# Shaping a minibinder against an archaeal Toprim domain protein

The target is a Toprim domain-containing protein from a Candidatus Woesearchaeota archaeon, and the sequence used here may be a single domain of it: MNLDDWIRKLRLEQPLIVVEGVKDKRALVALGFKKIILLQGRPLFTIVEEVADLTNSCLILTDLDAEGKKLYAALKKGLQRHKVKVDDRFRHFLFKETTLRHVEGLAKYAEVRGTTLHSLEFVD

The starting design is a helical minibinder of 67 residues: GEELRRRLRRRGRRPLEEAYRRYFRRRGMSEDEAFDYVYDLVADSDDPEDMIDLILEDLRKAARAAQ

A model of the two together, with the target as the first chain:
Amino acid sequence: MNLDDWIRKLRLEQPLIVVEGVKDKRALVALGFKKIILLQGRPLFTIVEEVADLTNSCLILTDLDAEGKKLYAALKKGLQRHKVKVDDRFRHFLFKETTLRHVEGLAKYAEVRGTTLHSLEFVD
Amino acid sequence: GEELRRRLRRRGRRPLEEAYRRYFRRRGMSEDEAFDYVYDLVADSDDPEDMIDLILEDLRKAARAAQ
Repeated sequence: MNLDDWIRKLRLEQPLIVVEGVKDKRALVALGFKKIILLQGRPLFTIVEEVADLTNSCLILTDLDAEGKKLYAALKKGLQRHKVKVDDRFRHFLFKETTLRHVEGLAKYAEVRGTTLHSLEFVD
Repeated sequence: GEELRRRLRRRGRRPLEEAYRRYFRRRGMSEDEAFDYVYDLVADSDDPEDMIDLILEDLRKAARAAQ
């Protein structure tokens, strides 16, 4: 599965996605994602409870650098304690198959490498 | 191990106590469960000392936010 396939699949699923800040959210909104929770420096334990109240399954898209990995580990452990499934397949794909390390760049990265969801019509 | 537990207990005494009283107790955790949860995060990390720093800061934020 390439990046466009991943984005198309996840756009259909509309999972709840946890990101670090406003720029990350902006990138995901540009790709058509709607259910986004911001850390924004808030306590991670509070974020875990908010997510657990909303869903049984989510994605965590903190940045793929050392600091983002620590946030990911803490969030995942807390969410698992509250019986929320953390689907890490897309994060793993990004780390393994792309040079992207900051989530705020995802929309531009996807645009440069292929068809973006912005080229699709959303007419009903 | 036991040394890492003692280090976390020592460095985290005040923020863990505050977070337990203001945060974890209200979520149905015992004091031991709260400590074990934090310890597991630290012990499972690639760099336990660095994870202690992150977690203690987060506990301080959680205690302030809980009001």

The site spans two stretches of the target. In one, a loop of G41, R42 and P43 leads into a helix bearing the hydrophobic L44, F45 and V48, along with T46 and the acidic E49. The other is helical and runs from E67 to H82, mixing the nonpolar L71, A73 and A74 with the basic K70, K77 and R81.

Every structure and outcome here comes from computation, with nothing measured at the bench. In each round, a script makes one or more mutations in the running best, and they carry forward only if the variant ranks higher.

## The binder's helices and connecting loop

What happens when the binder takes D40H in helix 2, D44G in the following loop and L54I in helix 3? The variant ranks lower than the start. Neither design can be placed reliably on the target, so there are no contacts to explain the difference.

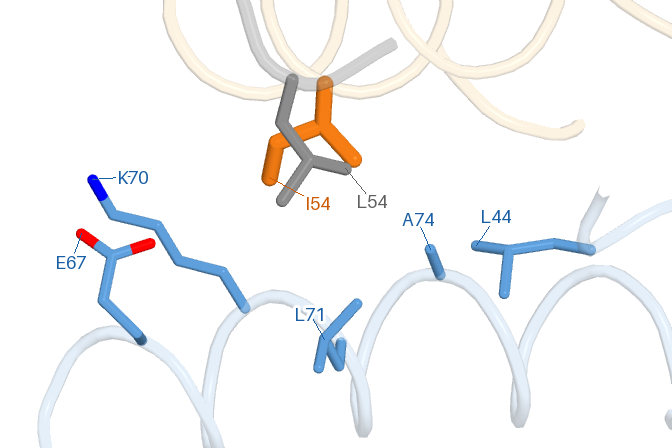
L54I near target L44, E67, K70, L71 and A74, with the old side chain in gray, the new one in orange and target residues in blue. Throughout, dashed lines are the polar contacts of just the one model drawn; only those that persist from model to model count as bonds in the text.

How does K61E, a charge reversal in helix 3, fare? Predicted affinity falls. The binder's placement is uncertain with either charge, which leaves the cause open.

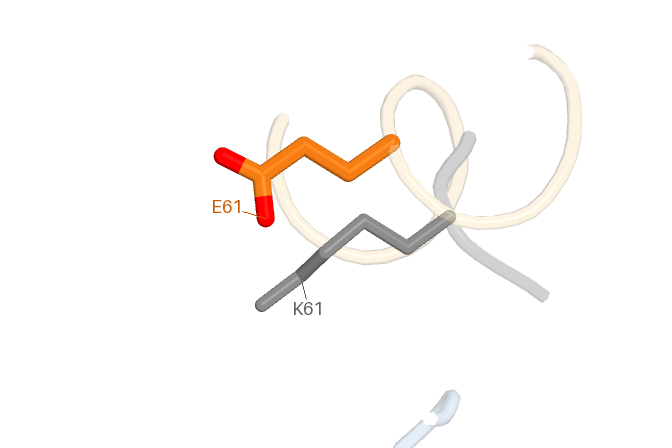
K61E, with the old binder laid onto the new pose and no target residue near enough to draw.

What about Y23W, D40N and D50E, one mutation in each helix? Together they are expected to reduce affinity. They enlarge a ring, remove a charge and lengthen an acid, but no dependable pose shows which change matters.

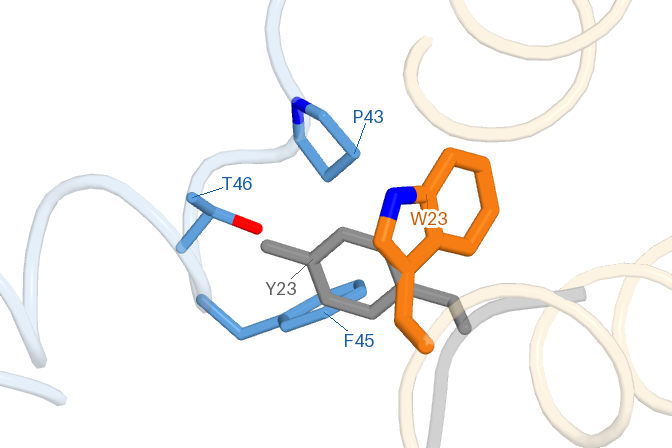
Y23W near target P43, F45 and T46, with the old binder laid onto the new pose.

Does R27N, which puts a short neutral amide in helix 1, make a difference? The ranking stays about level, and the start remains the running best. With the docking still unresolved, this says little about what the arginine could do in a settled interface.

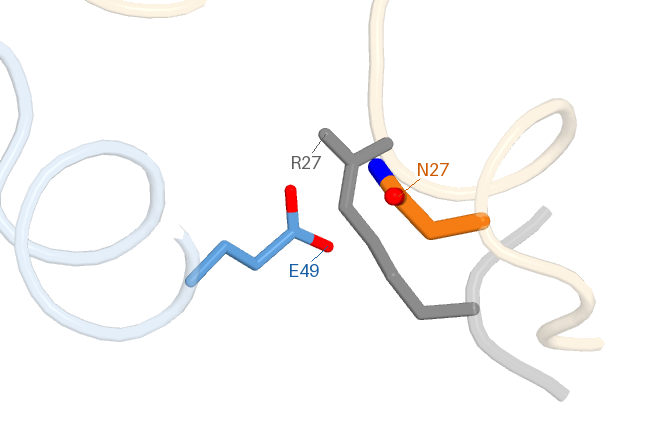
R27N beside target E49.

And Y23R, which trades an aromatic ring in helix 1 for a positive charge? It ranks lower and is dropped. Once again, neither model is reliable enough to supply a reason.

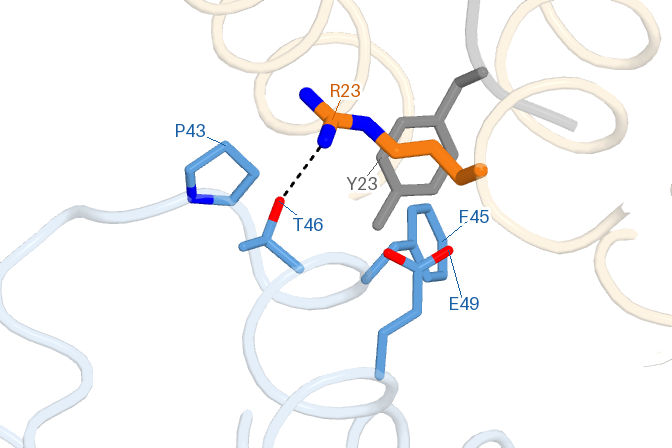
Y23R with target P43, F45, T46 and E49.

## Helix 3 and the surface around target K70

What does M51Q do in helix 3? Predicted affinity rises sharply, and this variant becomes the running best. The methionine version has no settled position on the target, whereas this one docks in a defined way, with binder Q51 lying against target K70 and hydrogen bonding to its backbone.

Glutamine is close to methionine in size, but its amide can donate hydrogen bonds. Such a directional link to the target's main chain plausibly helps fix the helix in place. Because the mutation comes alone, the gain belongs to it.

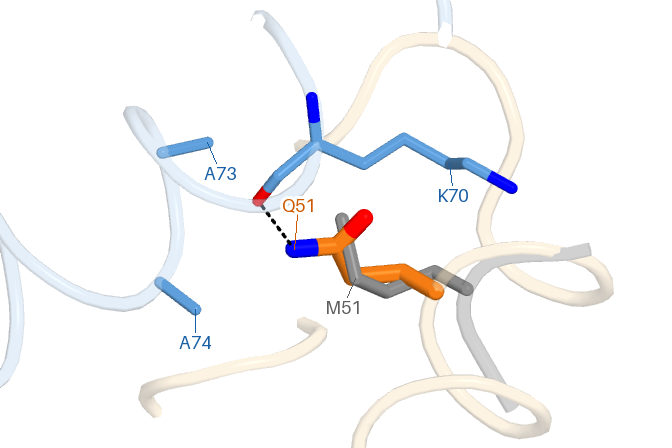
M51Q with target K70, A73 and A74.

What follows from combining Q51M, E57R and D58Q, all in helix 3? The design ranks far lower, and the defined pose disappears. In the running best, binder Q51 bonds to target K70, binder E57 has no lasting partner, and binder D58 rests against target P43, L44 and F45 while hydrogen bonding to the L44 backbone. Undoing M51Q is the obvious suspect, though the other mutations may contribute.

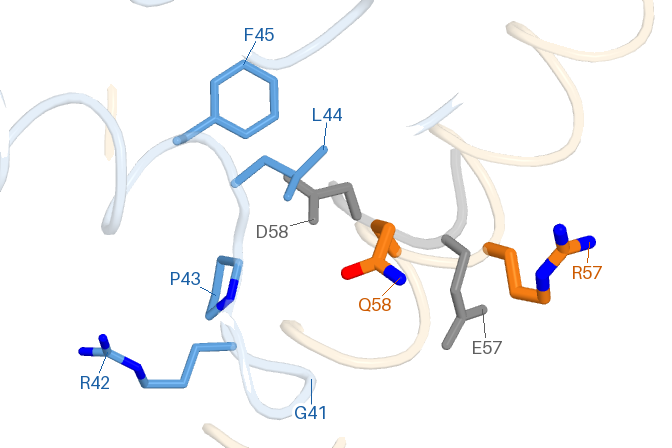
D58Q and E57R with target G41, R42, P43, L44 and F45, the variant laid onto the earlier design's pose.

How does helix 3 respond to L54F on its own? Predicted affinity falls, so the leucine stays. It touches only target L71, while the larger phenylalanine also reaches target L44 and K70.

Helix 2, however, loses ground. Binder Y37 parts from target H82, binder V38 leaves target F45, and the backbone of binder D40 no longer hydrogen bonds to target K77. The ring may shift the binder enough, in this sequence, to cost more than it adds.

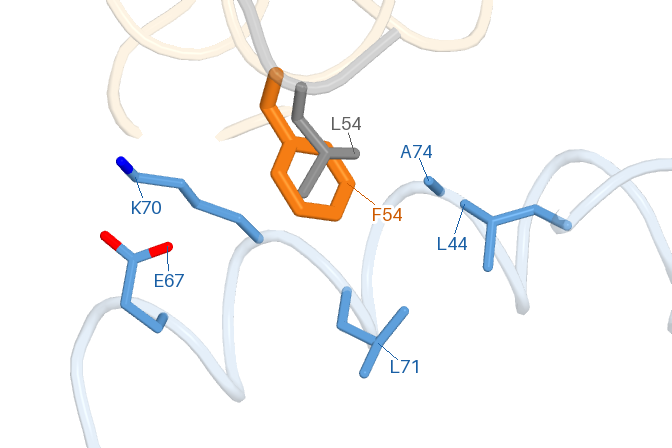
L54F among target L44, E67, K70, L71 and A74.

## Around target F45 and K77

What comes of Y37H in helix 2, D44S in the loop and A62R in helix 3? The set is expected to reduce affinity greatly, and the binder no longer docks reliably. Beforehand, binder Y37 lies against target F45, R81 and H82, binder D44 forms a salt bridge with target K77, and binder A62 meets target P43. A smaller ring, a missing charge or a bulky arginine beside the proline could each do harm, and this round cannot separate them.

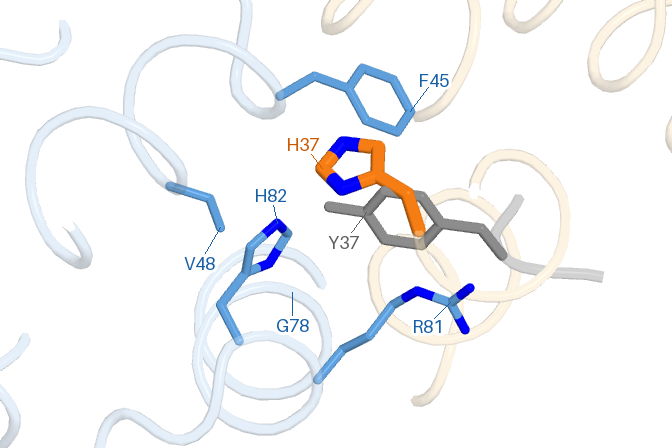
Y37H with target F45, V48, G78, R81 and H82, the variant laid onto the earlier design's pose.

Does A34V in helix 2 change the picture? Predicted affinity holds about steady, and the mutation is not kept. Neither side chain consistently touches the target. Elsewhere, binder Y23 gains a hydrogen bond to target T46, and binder Y37 and L41 reach target G78 and A74, respectively. The same helix 2 contacts lost with L54F go missing here, so the gains and losses may cancel.

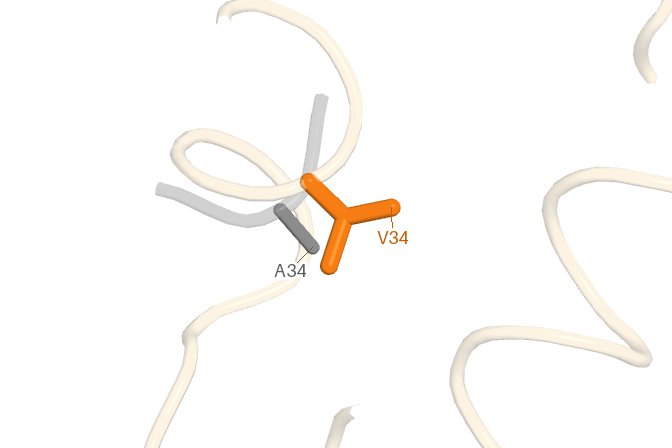
A34V, with no target residue close enough to draw.

Where do F24K in helix 1, A43S in the loop and L59Y in helix 3 leave the design? It ranks far lower, with no trustworthy placement. In the running best, binder F24 and L59 both press on target F45, and the backbone of binder A43 hydrogen bonds to target K77. A charged lysine and a larger, more polar tyrosine probably disturb the hydrophobic cover over target F45, although no single mutation can be blamed.

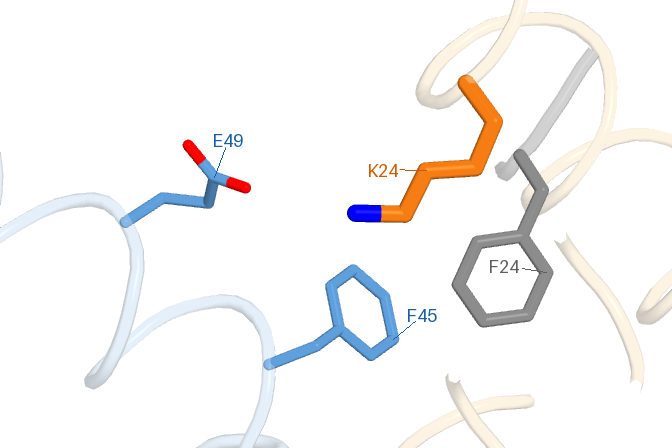
F24K with target F45 and E49.

## Between target L44 and the neighboring helix

What if R21E in helix 1 arrives with L54F and D58E in helix 3? Predicted affinity rises, and all three mutations enter the running best. Binder position 21 has no steady contact before or after. Binder F54 extends the leucine's contact with target L71 to target L44, K70 and A74.

Binder E58 keeps the aspartate's packing and backbone hydrogen bond at target L44 but lets go of target P43 and F45. The backbones of binder D40 and A43 also lose their bonds to target K77. Since L54F alone ranks lower, its companions evidently matter. Perhaps the longer glutamate holds target L44 while giving the ring room to settle, though an indirect effect of R21E is also possible.

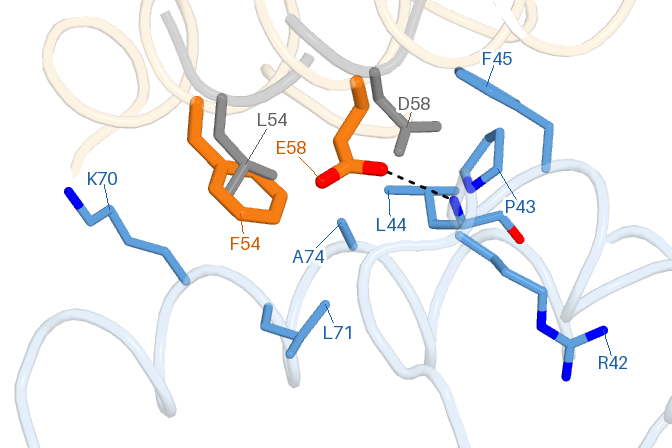
D58E and L54F with target R42, P43, L44, F45, K70, L71 and A74.

How do R27N, L41W and I55M, spread over the three helices, work out? Predicted affinity drops steeply, and the pose becomes uncertain. Binder R27 has a salt bridge to target E49 in the running best, binder L41 sits against target F45 and K77, and binder I55 just grazes target L44 and A74.

Tryptophan may be too large for the leucine's place, and asparagine cannot form the salt bridge. R27N makes little difference in the starting design, but that design has no established bridge to lose. The share of each mutation remains unknown.

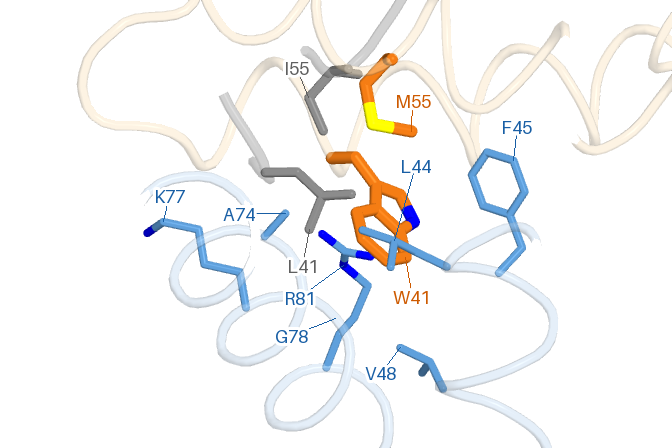
L41W and I55M with target L44, F45, V48, A74, K77, G78 and R81.

What does E57R, a charge reversal in helix 3, do by itself? It is expected to enhance affinity and joins the running best. The glutamate has no steady partner, but the arginine forms a salt bridge with target E67, which apparently outweighs its closeness to the positive target K70.

Farther away, the backbone of binder A43 regains its bond to target K77 and binder K61 hydrogen bonds to the backbone of target G41, while binder D44 loses its salt bridge to target K77. The result suggests that the earlier collapse involving E57R owes more to Q51M or D58Q, though the surrounding sequence differs.

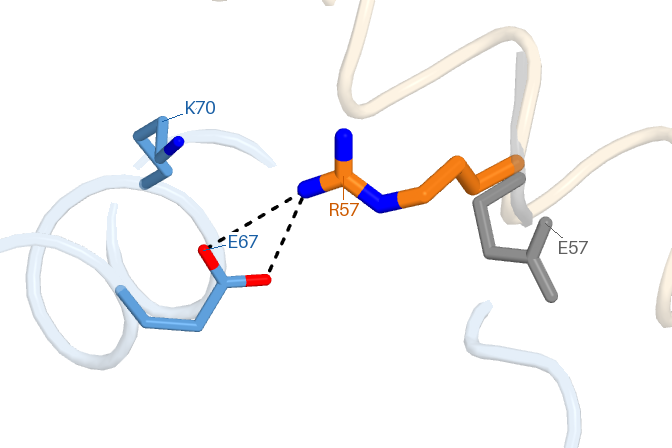
E57R with target E67 and K70.

What is the effect of Y23S in helix 1 with F54M and R57Y in helix 3? This variant ranks far lower and has no clear binding position. In the running best, binder Y23 leans on target F45 and hydrogen bonds to target E49 and to the backbone of target F45 and T46. Serine is probably too short to do the same. The other mutations remove the ring beside target L44 and L71 and the charge paired with target E67, so several supports go at once.

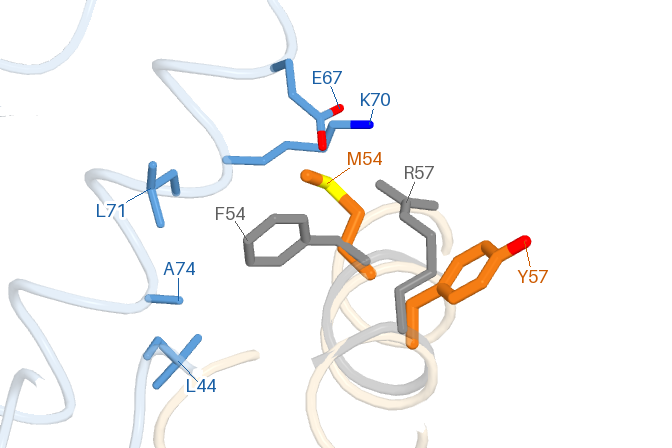
F54M and R57Y with target L44, E67, K70, L71 and A74, the variant laid onto the earlier design's pose.

## Along target E49, K77 and R81

How does the design take Y23R and R27N in helix 1, plus D36A in helix 2? A large fall in predicted affinity follows, and the docking is no longer dependable. Binder D36 only brushes target R81, whereas binder Y23 and R27 both engage target E49 and the tyrosine also covers target F45. That makes the helix 1 pair the likelier cause, although neither is tested alone in this sequence.

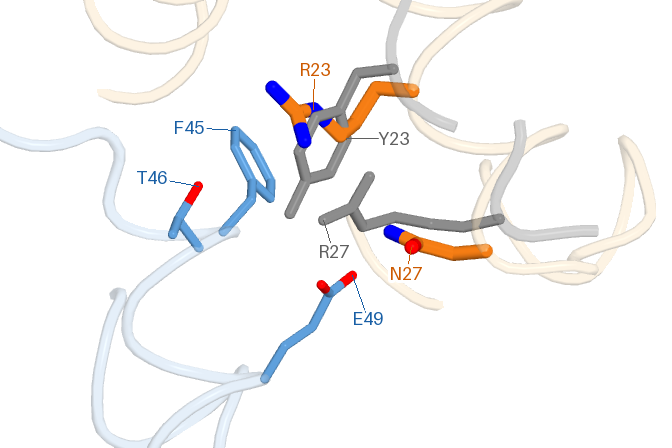
Y23R and R27N with target F45, T46 and E49, the variant laid onto the earlier design's pose.

What about D44Q in the loop? It ranks lower and is set aside. The aspartate makes only glancing contact with target K77, and the glutamine lies more fully against it. Yet binder A43 loses its backbone bond to that lysine, binder D50 stops packing against target K70, and binder K61 loses its bond to target G41. Closer local packing seems a poor trade for those contacts and for a negative charge near a basic surface.

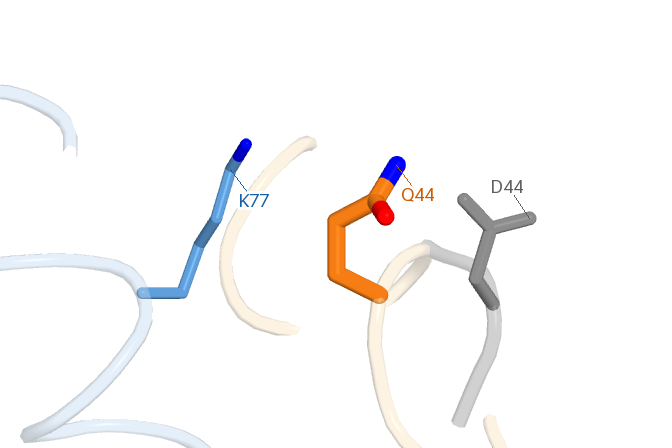
D44Q beside target K77.

What does Y37A do in helix 2? It is expected to reduce affinity by a wide margin, so the tyrosine stays. Its ring spans target F45, R81 and H82, while alanine scarcely reaches target R81. The salt bridge from binder D44 to target K77 returns, but binder A43 and K61 lose their hydrogen bonds to target K77 and G41. This lone mutation shows that the predictions depend heavily on the tyrosine, probably because it bridges the two stretches of the site.

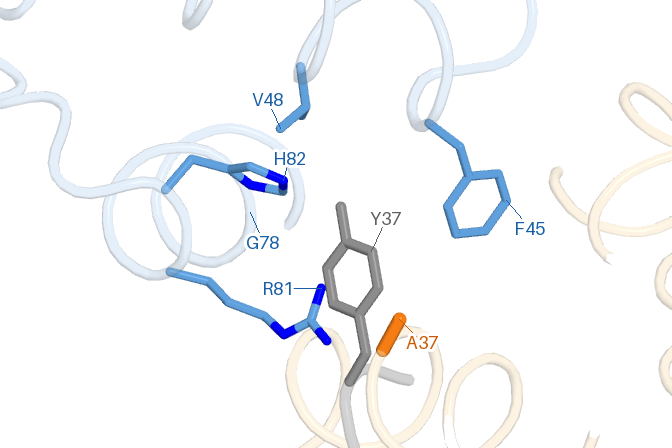
Y37A with target F45, V48, G78, R81 and H82.

## The interface as a whole

The best design overall carries R21E, M51Q, L54F, E57R and D58E. It ranks far higher than the start, and its interface is predicted with confidence.

Its sequence is: GEELRRRLRRRGRRPLEEAYERYFRRRGMSEDEAFDYVYDLVADSDDPEDQIDFILRELRKAARAAQ

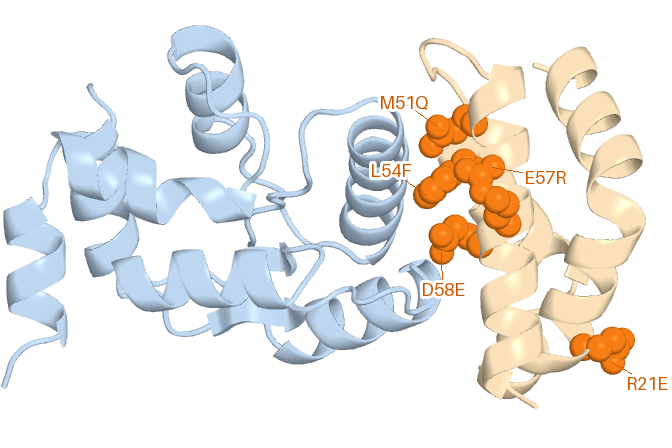
The whole final complex, with the target in pale blue, the binder in pale orange and the side chains that differ from the start as orange spheres.

The predictions favor a binder that surrounds target F45 with aromatic and aliphatic side chains, here binder Y23, F24, Y37, L41 and L59. The clearest case is the large ring at binder position 37, which also reaches target R81 and H82. Support for the others comes mainly from modelled contacts and grouped mutations. Nearby, the small binder residues A62 and A65 fit against target P43.

Along helix 3, they favor polar side chains that reach the target's backbone, above all binder Q51 at target K70, accompanied by binder E58 at target L44 and binder K61 at target G41. Phenylalanine at binder position 54 covers the patch around target L44 and L71, but appears in a higher-ranking design only alongside R21E and D58E. Complementary charges complete the interface, with binder R27 and R57 facing target E49 and E67, and binder D40 and D50 facing target R81 and K70.

On the binder, the predictions argue against methionine at 51, alanine at 37 and glutamine at 44, and, less certainly, against adding charge or bulk to the cluster around target F45. They also disfavor extra contact at one position when it comes at the cost of hydrogen bonds and packing across the rest of the site.